A protein surface that mixes exposed carboxylates with hydrocarbon side chains sets a binder two tasks: to cover the nonpolar parts, and to compensate any polar group that it strips of water. The site considered here, built from strands, helices and loops, is such a surface. It belongs to a nonstructural protein from unclassified Microviridae, and the sequence may represent just one domain.

Target sequence: MQKRFYSLYDEKADVYSNPFTAQNGAVALRSLATAASDPSTEVSKYPHDFTLYELGVFDDSTGTITPHQNPTNLGKASQFSSAEV

The binder is a nanobody (VHH) of 121 residues, which starts as: EVQLVESGGGVVQPGGSLRLSCAASGFIFRSYTLYWYRQAAGIERELIARIYLKGVADYVDSVKGRFTISRDNSENTMYLQMNSLRAEDTGLYYCAAGEYNPMKRETPDYWGQGTLVTVSS

Co-folded model of the target and the binder:
């Protein structure tokens, strides 16, 4: 089965989060939306600081990692925010 | 084996200063977010300072301007400089380390044993 790697870039900390896998971008965006709704997360507190990227493909049957030539920008976490502070 | 060992705690008068150290081993220090927590008697442990991988730091309001967190990646050591100490700063101070994941509730992976700070006149 192929999965894809995603990471959030935090522009204030100047760091990418540890990557996570999802089946596709729609599933990854749903995970981000859930996290942005949770008041205990950093992404919900500062949604304009975080940008979701798709980094590459992971095949869990072979252990093969294939990075994208260029990470795919899926947008800022603020696209799910109901308020900015 | 992961170890976080705090030192530098002690007794100090109000207005005084202390510098806490946290020596780390058993993990890739430069790849972790580092934290200072404190716990006063009868109160839950609270985060007071955090320093990210590249040295960006943030603080709770009650210590901002008085406390400075720093890290030395070459010595695998984190510091907390505490100035203008007050009686309410009394407590057990813990260092902690965790992987940075802004999509989850922030919960450090590793904790030290704590060093006691007492501010009394």
């Amino acid at each position: 089965m192929q999965k894809r790697f995603y990471s959030l870039y935090d522009e204030k900390a100047d760091v990418y989060s540890n990557p996570f896998t999802a089946q596709n971008g729609a599933v990854a965006l749903r995970s981000l939306a859930t996290a942005a709704s949770d008041p205990s997360t950093e992404v919900s507190k500062y949604p304009h600081d975080f940008t979701l990227y798709e980094l590459g493909v992971f095949d869990d049957s072979t252990g093969t990692i294939t990075p994208h030539q260029n990470p795919t920008n899926l947008g800022k976490a603020s696209q799910f925010s109901s308020a900015e502070v | 084996e992961v170890q976080l060992v705090e030192s530098g705690g002690g007794v100090v008068q109000p207005g005084g200063s202390l510098r806490l150290s946290c020596a780390a081993s058993g993990f890739i220090f430069r790849s972790y977010t580092l934290y200072w927590y404190r716990q006063a008697a009868g109160i839950e442990r609270e985060l007071i300072a955090r320093i990210y991988l590249k040295g960006v730091a943030d603080y709770v309001d009650s210590v901002k301007g008085r406390f400075t967190i720093s890290r030395d990646n070459s010595e695998n050591t984190m510091y907390l400089q505490m100035n203008s100490l007050r009686a309410e700063d009394t407590g057990l101070y813990y260092c902690a380390a965790g992987e940075y994941n802004p999509m989850k509730r922030e919960t450090p992976d590793y904790w030290g044993q704590g060093t006691l700070v007492t501010v009394s006149s």

Nothing here rests on binding measurements; every structure and every outcome is a prediction. Residues are numbered sequentially along each chain, not by an antibody scheme. Each mutant is made from the best design so far, called the baseline, and compared with it.

## Mutant 1: P102S

Binder P102, in CDR3, rests against target L8, S17 and F50, and its backbone hydrogen-bonds with the target backbone at E42 and V43. In the P102S mutant, the predicted interaction is weakened, and proline stays. No reliable bound structure emerges. Serine probably gives up both the nonpolar surface of the ring and its restraint on the loop.

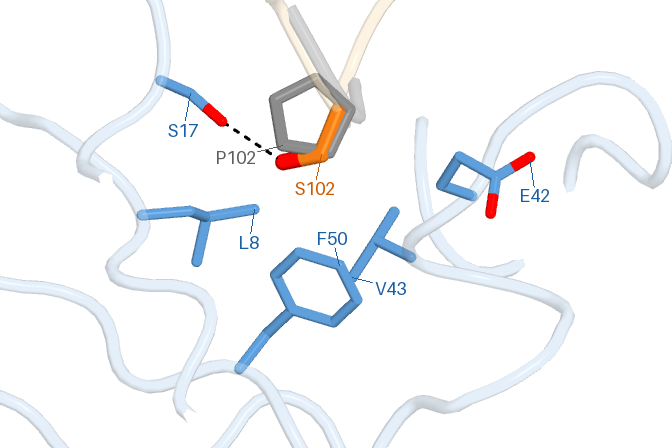
P102S beside target L8, S17, E42, V43 and F50, with the old side chain gray, the new one orange and target residues blue. These views use one predicted model apiece and draw its polar contacts as dashes; the text follows the consensus of the predictions, so the two can differ.

## Mutant 2: Y52F and K104E

Binder Y52, in CDR2, lies against target A13, while K104, in CDR3, only grazes target T41. Predicted affinity for the Y52F, K104E mutant goes up, and it becomes the baseline.

F52 keeps the A13 contact, and E104 brushes target S40 and T41. Binder Y100 now reaches target F50, while binder K54 loses a hydrogen bond to the backbone of target D14. The hydroxyl at position 52 appears dispensable, but the gain cannot be assigned to either mutation alone.

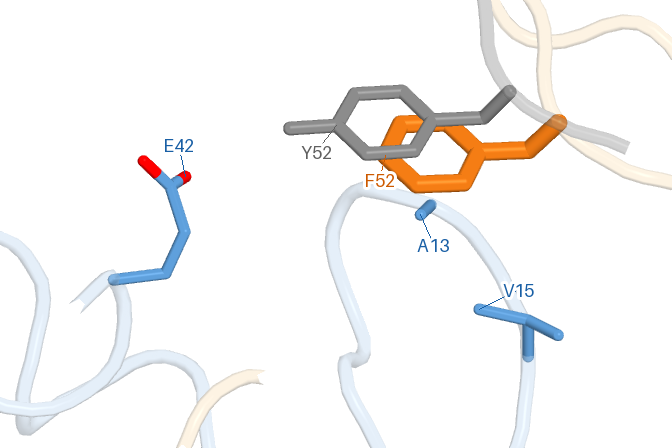
Y52F with target A13, V15 and E42.

## Mutant 3: V56K

V56K puts a long, charged side chain in place of a CDR2 valine that touches target A13. Against the baseline, the mutant is predicted to bind worse, and it is dropped. Lysine still meets A13, but binder P102 loses contact with target L8. A compact nonpolar group may suit alanine's methyl better, though this does not explain the change in CDR3.

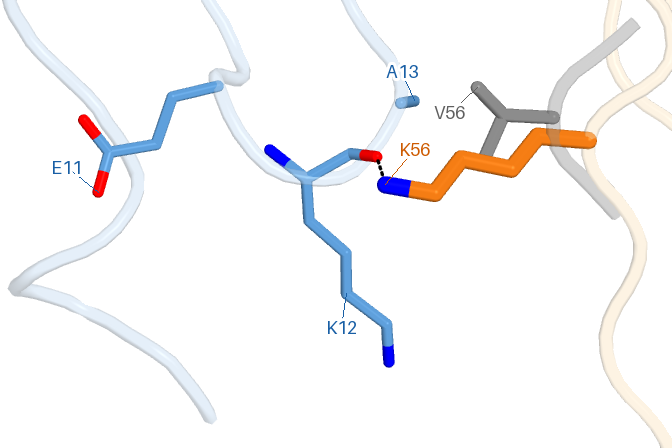
V56K with target E11, K12 and A13.

## Mutant 4: E104P

Binder E104 makes only glancing contact with target S40 and T41. As a result of E104P, much predicted affinity is lost, so glutamate remains. The complex cannot be modelled with confidence. With so little contact to lose, the likely cause is the backbone: proline removes an amide hydrogen and restricts the shapes open to CDR3.

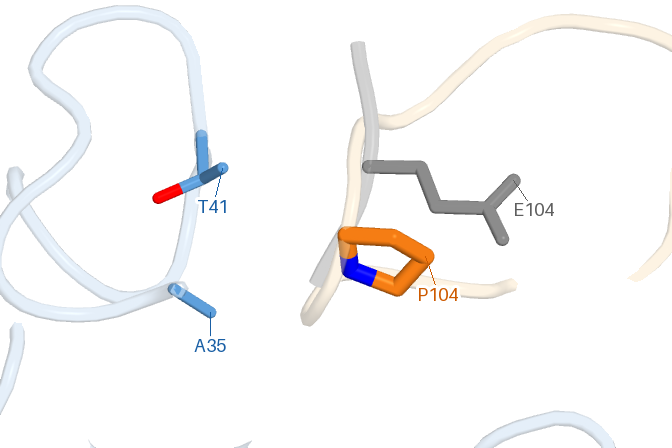
E104P with target A35 and T41.

## Mutant 5: V56A

V56A trims the binder valine that sits against target A13. In this mutant, the modelled interaction is weakened, and valine is kept. Alanine scarcely reaches target K12 and A13, and binder L53 loses its packing against target V15. Taken with the lysine result, this suggests that position 56 needs enough bulk to reach A13, in a compact, nonpolar form.

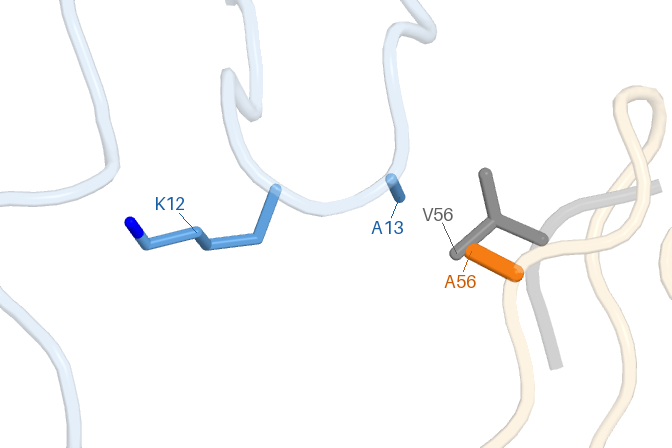
V56A with target K12 and A13.

## Mutant 6: M103W

Binder M103, in CDR3, occupies a largely nonpolar pocket between target strand residues L8 and F20 and helix residues S31, L32 and A35. Predicted affinity for M103W goes down, and the baseline stands.

Tryptophan touches the same residues, and binder E106 now presses against target E42. However, binder E99 and the Y100 backbone lose their hydrogen bonds to target N18, and E99 also loses its packing there. The bulky indole seems to fit only by displacing the neighbouring stretch of CDR3.

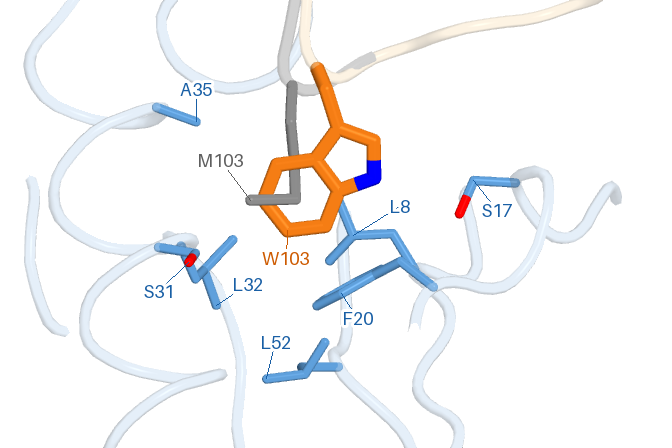
M103W with target L8, S17, F20, S31, L32, A35 and L52.

## Mutant 7: L53Q

L53Q replaces a CDR2 leucine, which lies against target V15, with a polar amide. Compared with the baseline, the mutant is predicted to bind better, and Q53 is carried forward. Glutamine hardly touches V15, so the contacts do not explain the gain. One possibility is that a polar group is better suited to this edge of the interface.

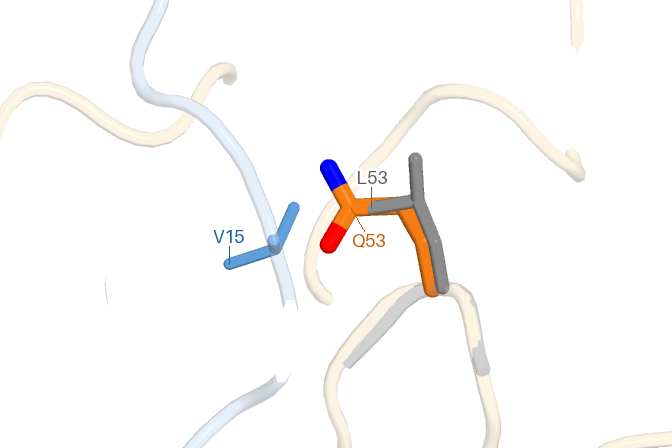
L53Q with target V15.

## Mutant 8: R105P

In the current baseline, CDR3 residue R105 only skims target S40 and T41. With R105P, predicted affinity is neither appreciably gained nor lost, and arginine stays. Proline settles against S40. The positive charge appears unnecessary, and the loop seems to accept a ring here that it does not accept at position 104.

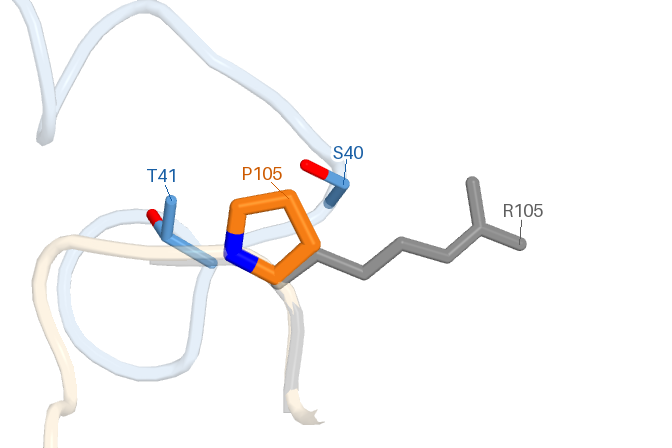
R105P with target S40 and T41.

## Mutant 9: K54Y

Binder K54, in CDR2, forms a salt bridge with target D14. In the K54Y mutant, the computed interaction is weakened, so lysine is retained. Tyrosine lies against target V15 instead, and this nonpolar contact apparently fails to repay the loss of the charge pair.

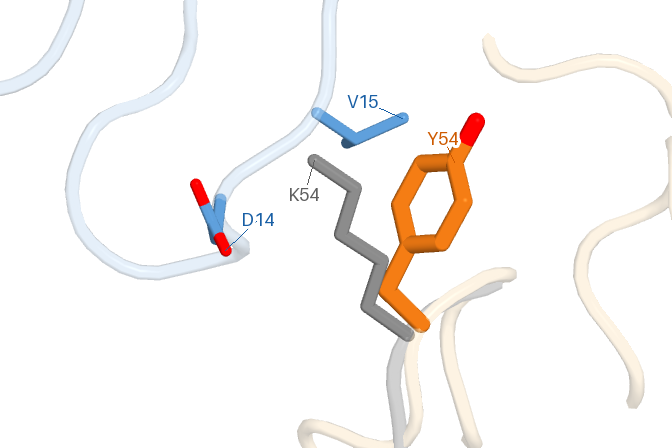
K54Y with target D14 and V15.

## Mutant 10: R50N and Y100F

Binder R50, in CDR2, forms a salt bridge with target E42. Binder Y100, in CDR3, hydrogen-bonds to target D10, packs against D10, V15 and F50, and pairs its backbone with that of target N18. Predicted affinity for the R50N, Y100F mutant goes down sharply, and neither mutation is kept.

No dependable binding geometry is found. Asparagine removes the charge facing E42, and phenylalanine removes the hydroxyl available to D10. Either loss, or both, could be responsible.

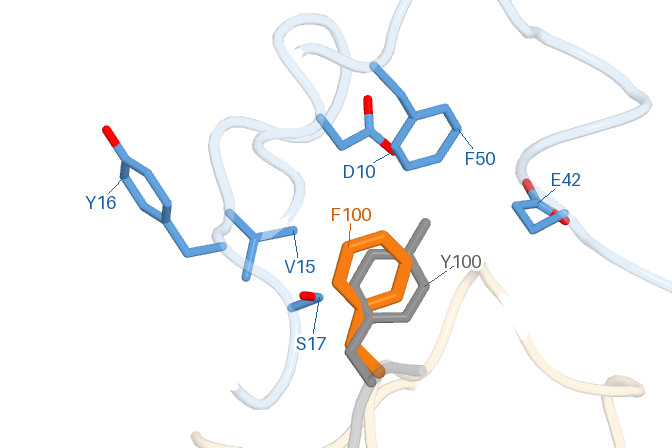
Y100F with target D10, V15, Y16, S17, E42 and F50.

## Mutant 11: M103W with Q53 present

M103W is now made in the baseline carrying Q53, where methionine still contacts target L8, F20, S31, L32 and A35. Against this baseline, predicted binding is far worse, and methionine stays.

Tryptophan additionally reaches target L52, and binder K54 regains its hydrogen bond to the target D14 backbone. Yet target N18 loses its packing with binder E99 and its hydrogen bonds with binder Y100 and N101. Once more, extra bulk in the pocket appears to cost the loop its hold on N18.

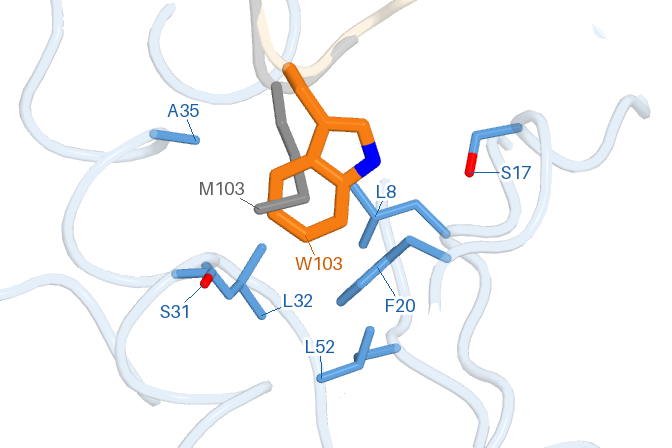
M103W among target L8, S17, F20, S31, L32, A35 and L52.

## Mutant 12: V56K and E104P

Binder V56 contacts target A13, and binder E104 lightly touches target S40 and T41. As a result of V56K and E104P together, a great deal of predicted affinity is lost, and the pair is discarded. The binder cannot be placed reliably. E104P alone did the same in an earlier baseline, so proline is probably the main cause.

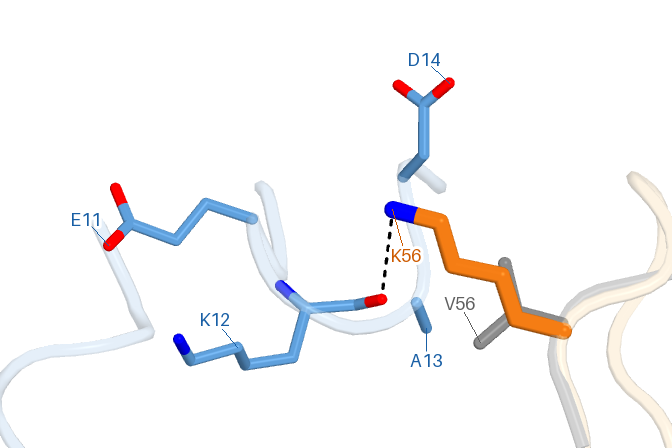
V56K with target E11, K12, A13 and D14.

## Mutant 13: M103F

M103F puts a ring smaller than tryptophan's into the pocket where methionine meets target L8, F20, S31, L32 and A35. In this mutant, the predicted interaction is greatly weakened, and the baseline is unchanged. Phenylalanine keeps all those contacts except S31, and binder N101 loses its hydrogen bond to target N18. The results for both aromatic residues suggest that the pocket prefers a slender, flexible chain.

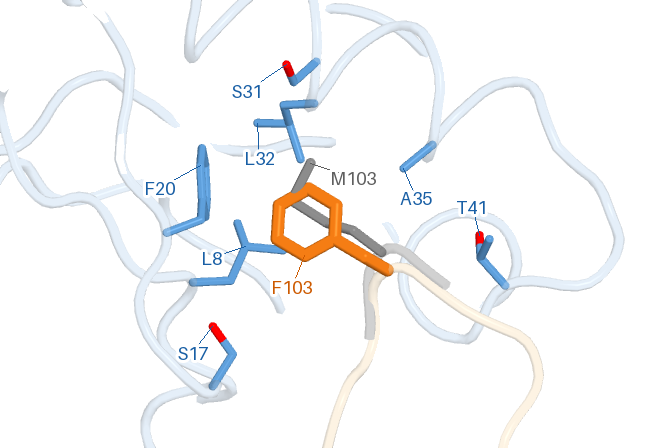
M103F with target L8, S17, F20, S31, L32, A35 and T41.

## Mutant 14: Y100V

Binder Y100 spans target D10, V15 and F50, with hydrogen bonds to D10 and the N18 backbone. Predicted affinity for Y100V falls steeply, so tyrosine is kept. There is no trustworthy model of the new contacts, but valine is probably too short to cover this surface, and its side chain cannot hydrogen-bond to D10.

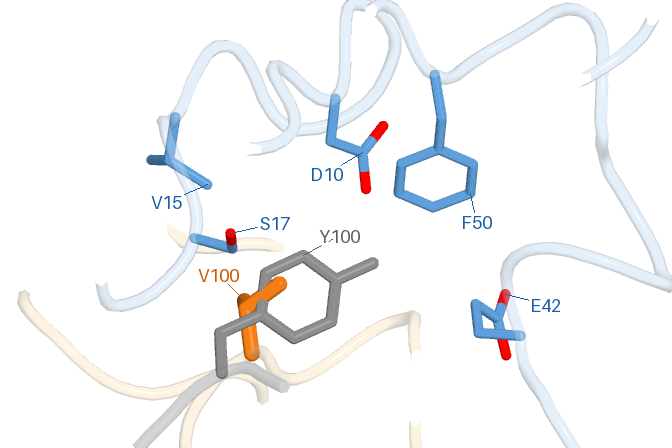
Y100V with target D10, V15, S17, E42 and F50.

## Mutant 15: F52P

F52P replaces the CDR2 aromatic ring that rests on target A13. Relative to the baseline, the mutant is expected to bind far worse, and it is set aside. Its bound arrangement is uncertain. Proline lacks the broad face shared by tyrosine and phenylalanine, and it may also distort the backbone that positions binder R50 and K54.

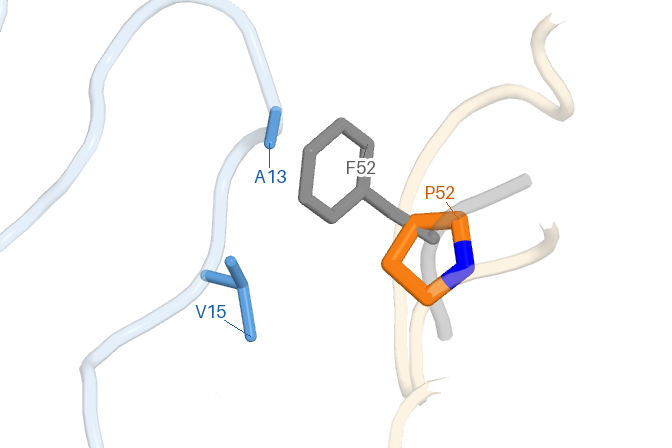
F52P with target A13 and V15.

## Mutant 16: E99L

Binder E99, in CDR3, both packs against target N18 and hydrogen-bonds to it. As a result of E99L, predicted affinity is gained, and this mutant becomes the baseline. Leucine keeps the packing without the hydrogen bond. A carboxylate is costly to withdraw from water, and the bond to N18 may not have covered that cost.

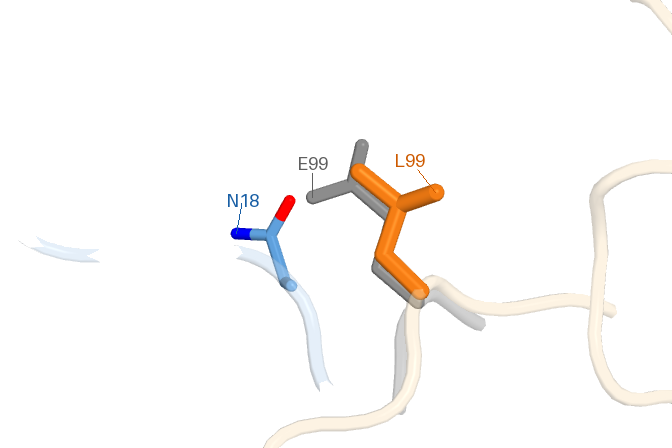
E99L with target N18.

## Mutant 17: R50E

R50E reverses the charge of the binder arginine paired with target E42. In this mutant, the modelled interaction is severely weakened, and arginine remains. E50 sits close to E42, so repulsion probably replaces attraction. The result is consistent with R50N having contributed to the loss seen earlier alongside Y100F.

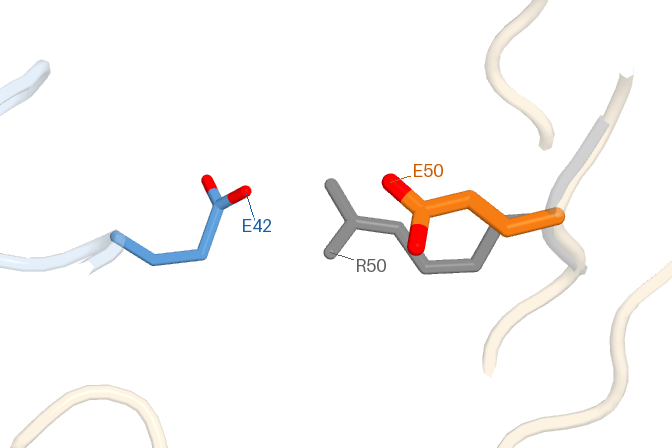
R50E with target E42.

## Mutant 18: P102Q and M103F

Binder P102 contacts target L8, S17 and F50 and the backbone at E42 and V43, while binder M103 fills the adjoining pocket. Predicted affinity for the P102Q, M103F mutant drops sharply, and both mutations are rejected. No convincing complex is obtained. M103F alone was already very damaging in an earlier baseline, so glutamine's share cannot be determined.

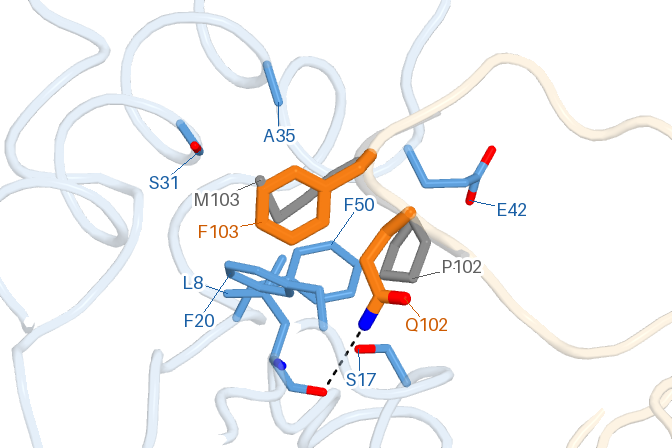
P102Q and M103F with target L8, S17, F20, S31, A35, E42 and F50.

## Mutant 19: T33V and L99E

T33V changes a CDR1 residue with no consistent target contact, and L99E restores glutamate where leucine lies against target N18. Against the baseline, predicted binding is about equivalent, so T33 and L99 stay.

V33 makes no steady contact either. E99 recovers its hydrogen bond to N18, and binder K54 its bond to the target D14 backbone. Valine may offset the reversal, or leucine's advantage may depend on its surroundings; this mutant cannot distinguish the two.

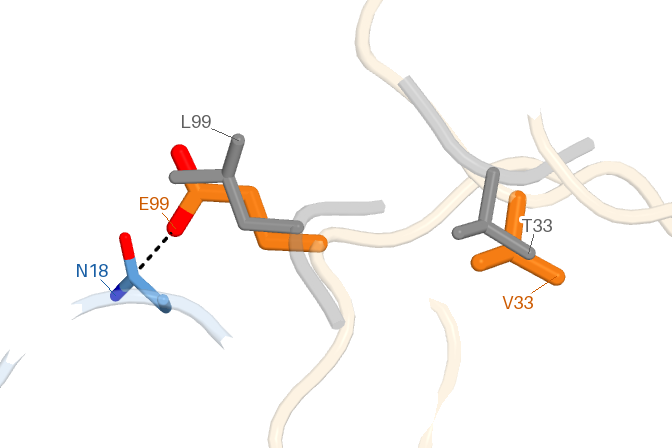
L99E and T33V with target N18.

## What the target asks of a binder

The best design carries Y52F, L53Q, E99L and K104E. It is predicted to bind far better than the starting nanobody, with moderate confidence in its modelled interface.

Final sequence: EVQLVESGGGVVQPGGSLRLSCAASGFIFRSYTLYWYRQAAGIERELIARIFQKGVADYVDSVKGRFTISRDNSENTMYLQMNSLRAEDTGLYYCAAGLYNPMERETPDYWGQGTLVTVSS

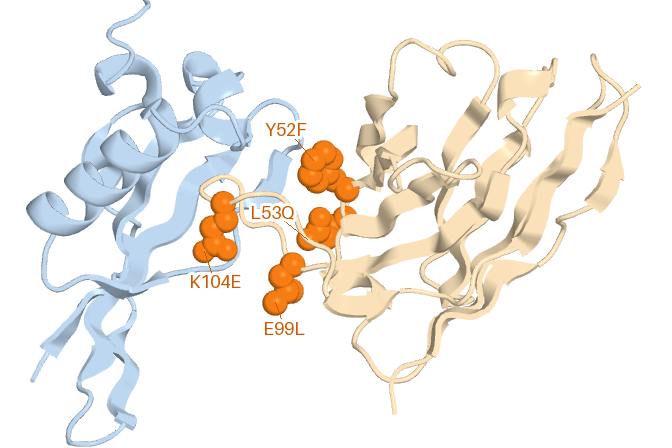
The whole final complex, with the target pale blue, the binder pale orange and the side chains that differ from the start as orange spheres.

The predictions favor a CDR3 that fits the nonpolar surface while keeping its hydrogen bonds. Tyrosine at binder position 100 covers target V15 and F50 and bonds to D10. Proline at 102 meets target L8, S17 and F50, with its backbone paired at E42 and V43. Flexible methionine at 103 fills the pocket between strands and helix while leaving binder Y100 and N101 bonded to target N18. Leucine at 99 is favored beside N18, though less certainly.

In CDR2, the predictions favor positive charges at 50 and 54, facing target E42 and D14 respectively, with an aromatic ring at 52 and valine at 56 against target A13. The margins allow more freedom: glutamine is preferred to leucine at 53, glutamate is accommodated at 104, and proline is tolerated at 105.

The changes predicted to cost affinity, and so best avoided, are aromatic rings at 103, a negative charge at 50, tyrosine at 54, alanine or lysine at 56, valine at 100, serine at 102, and proline at 52 or 104. At this site, an added contact appears to be worth little if it breaks a charge pair or unsettles CDR3.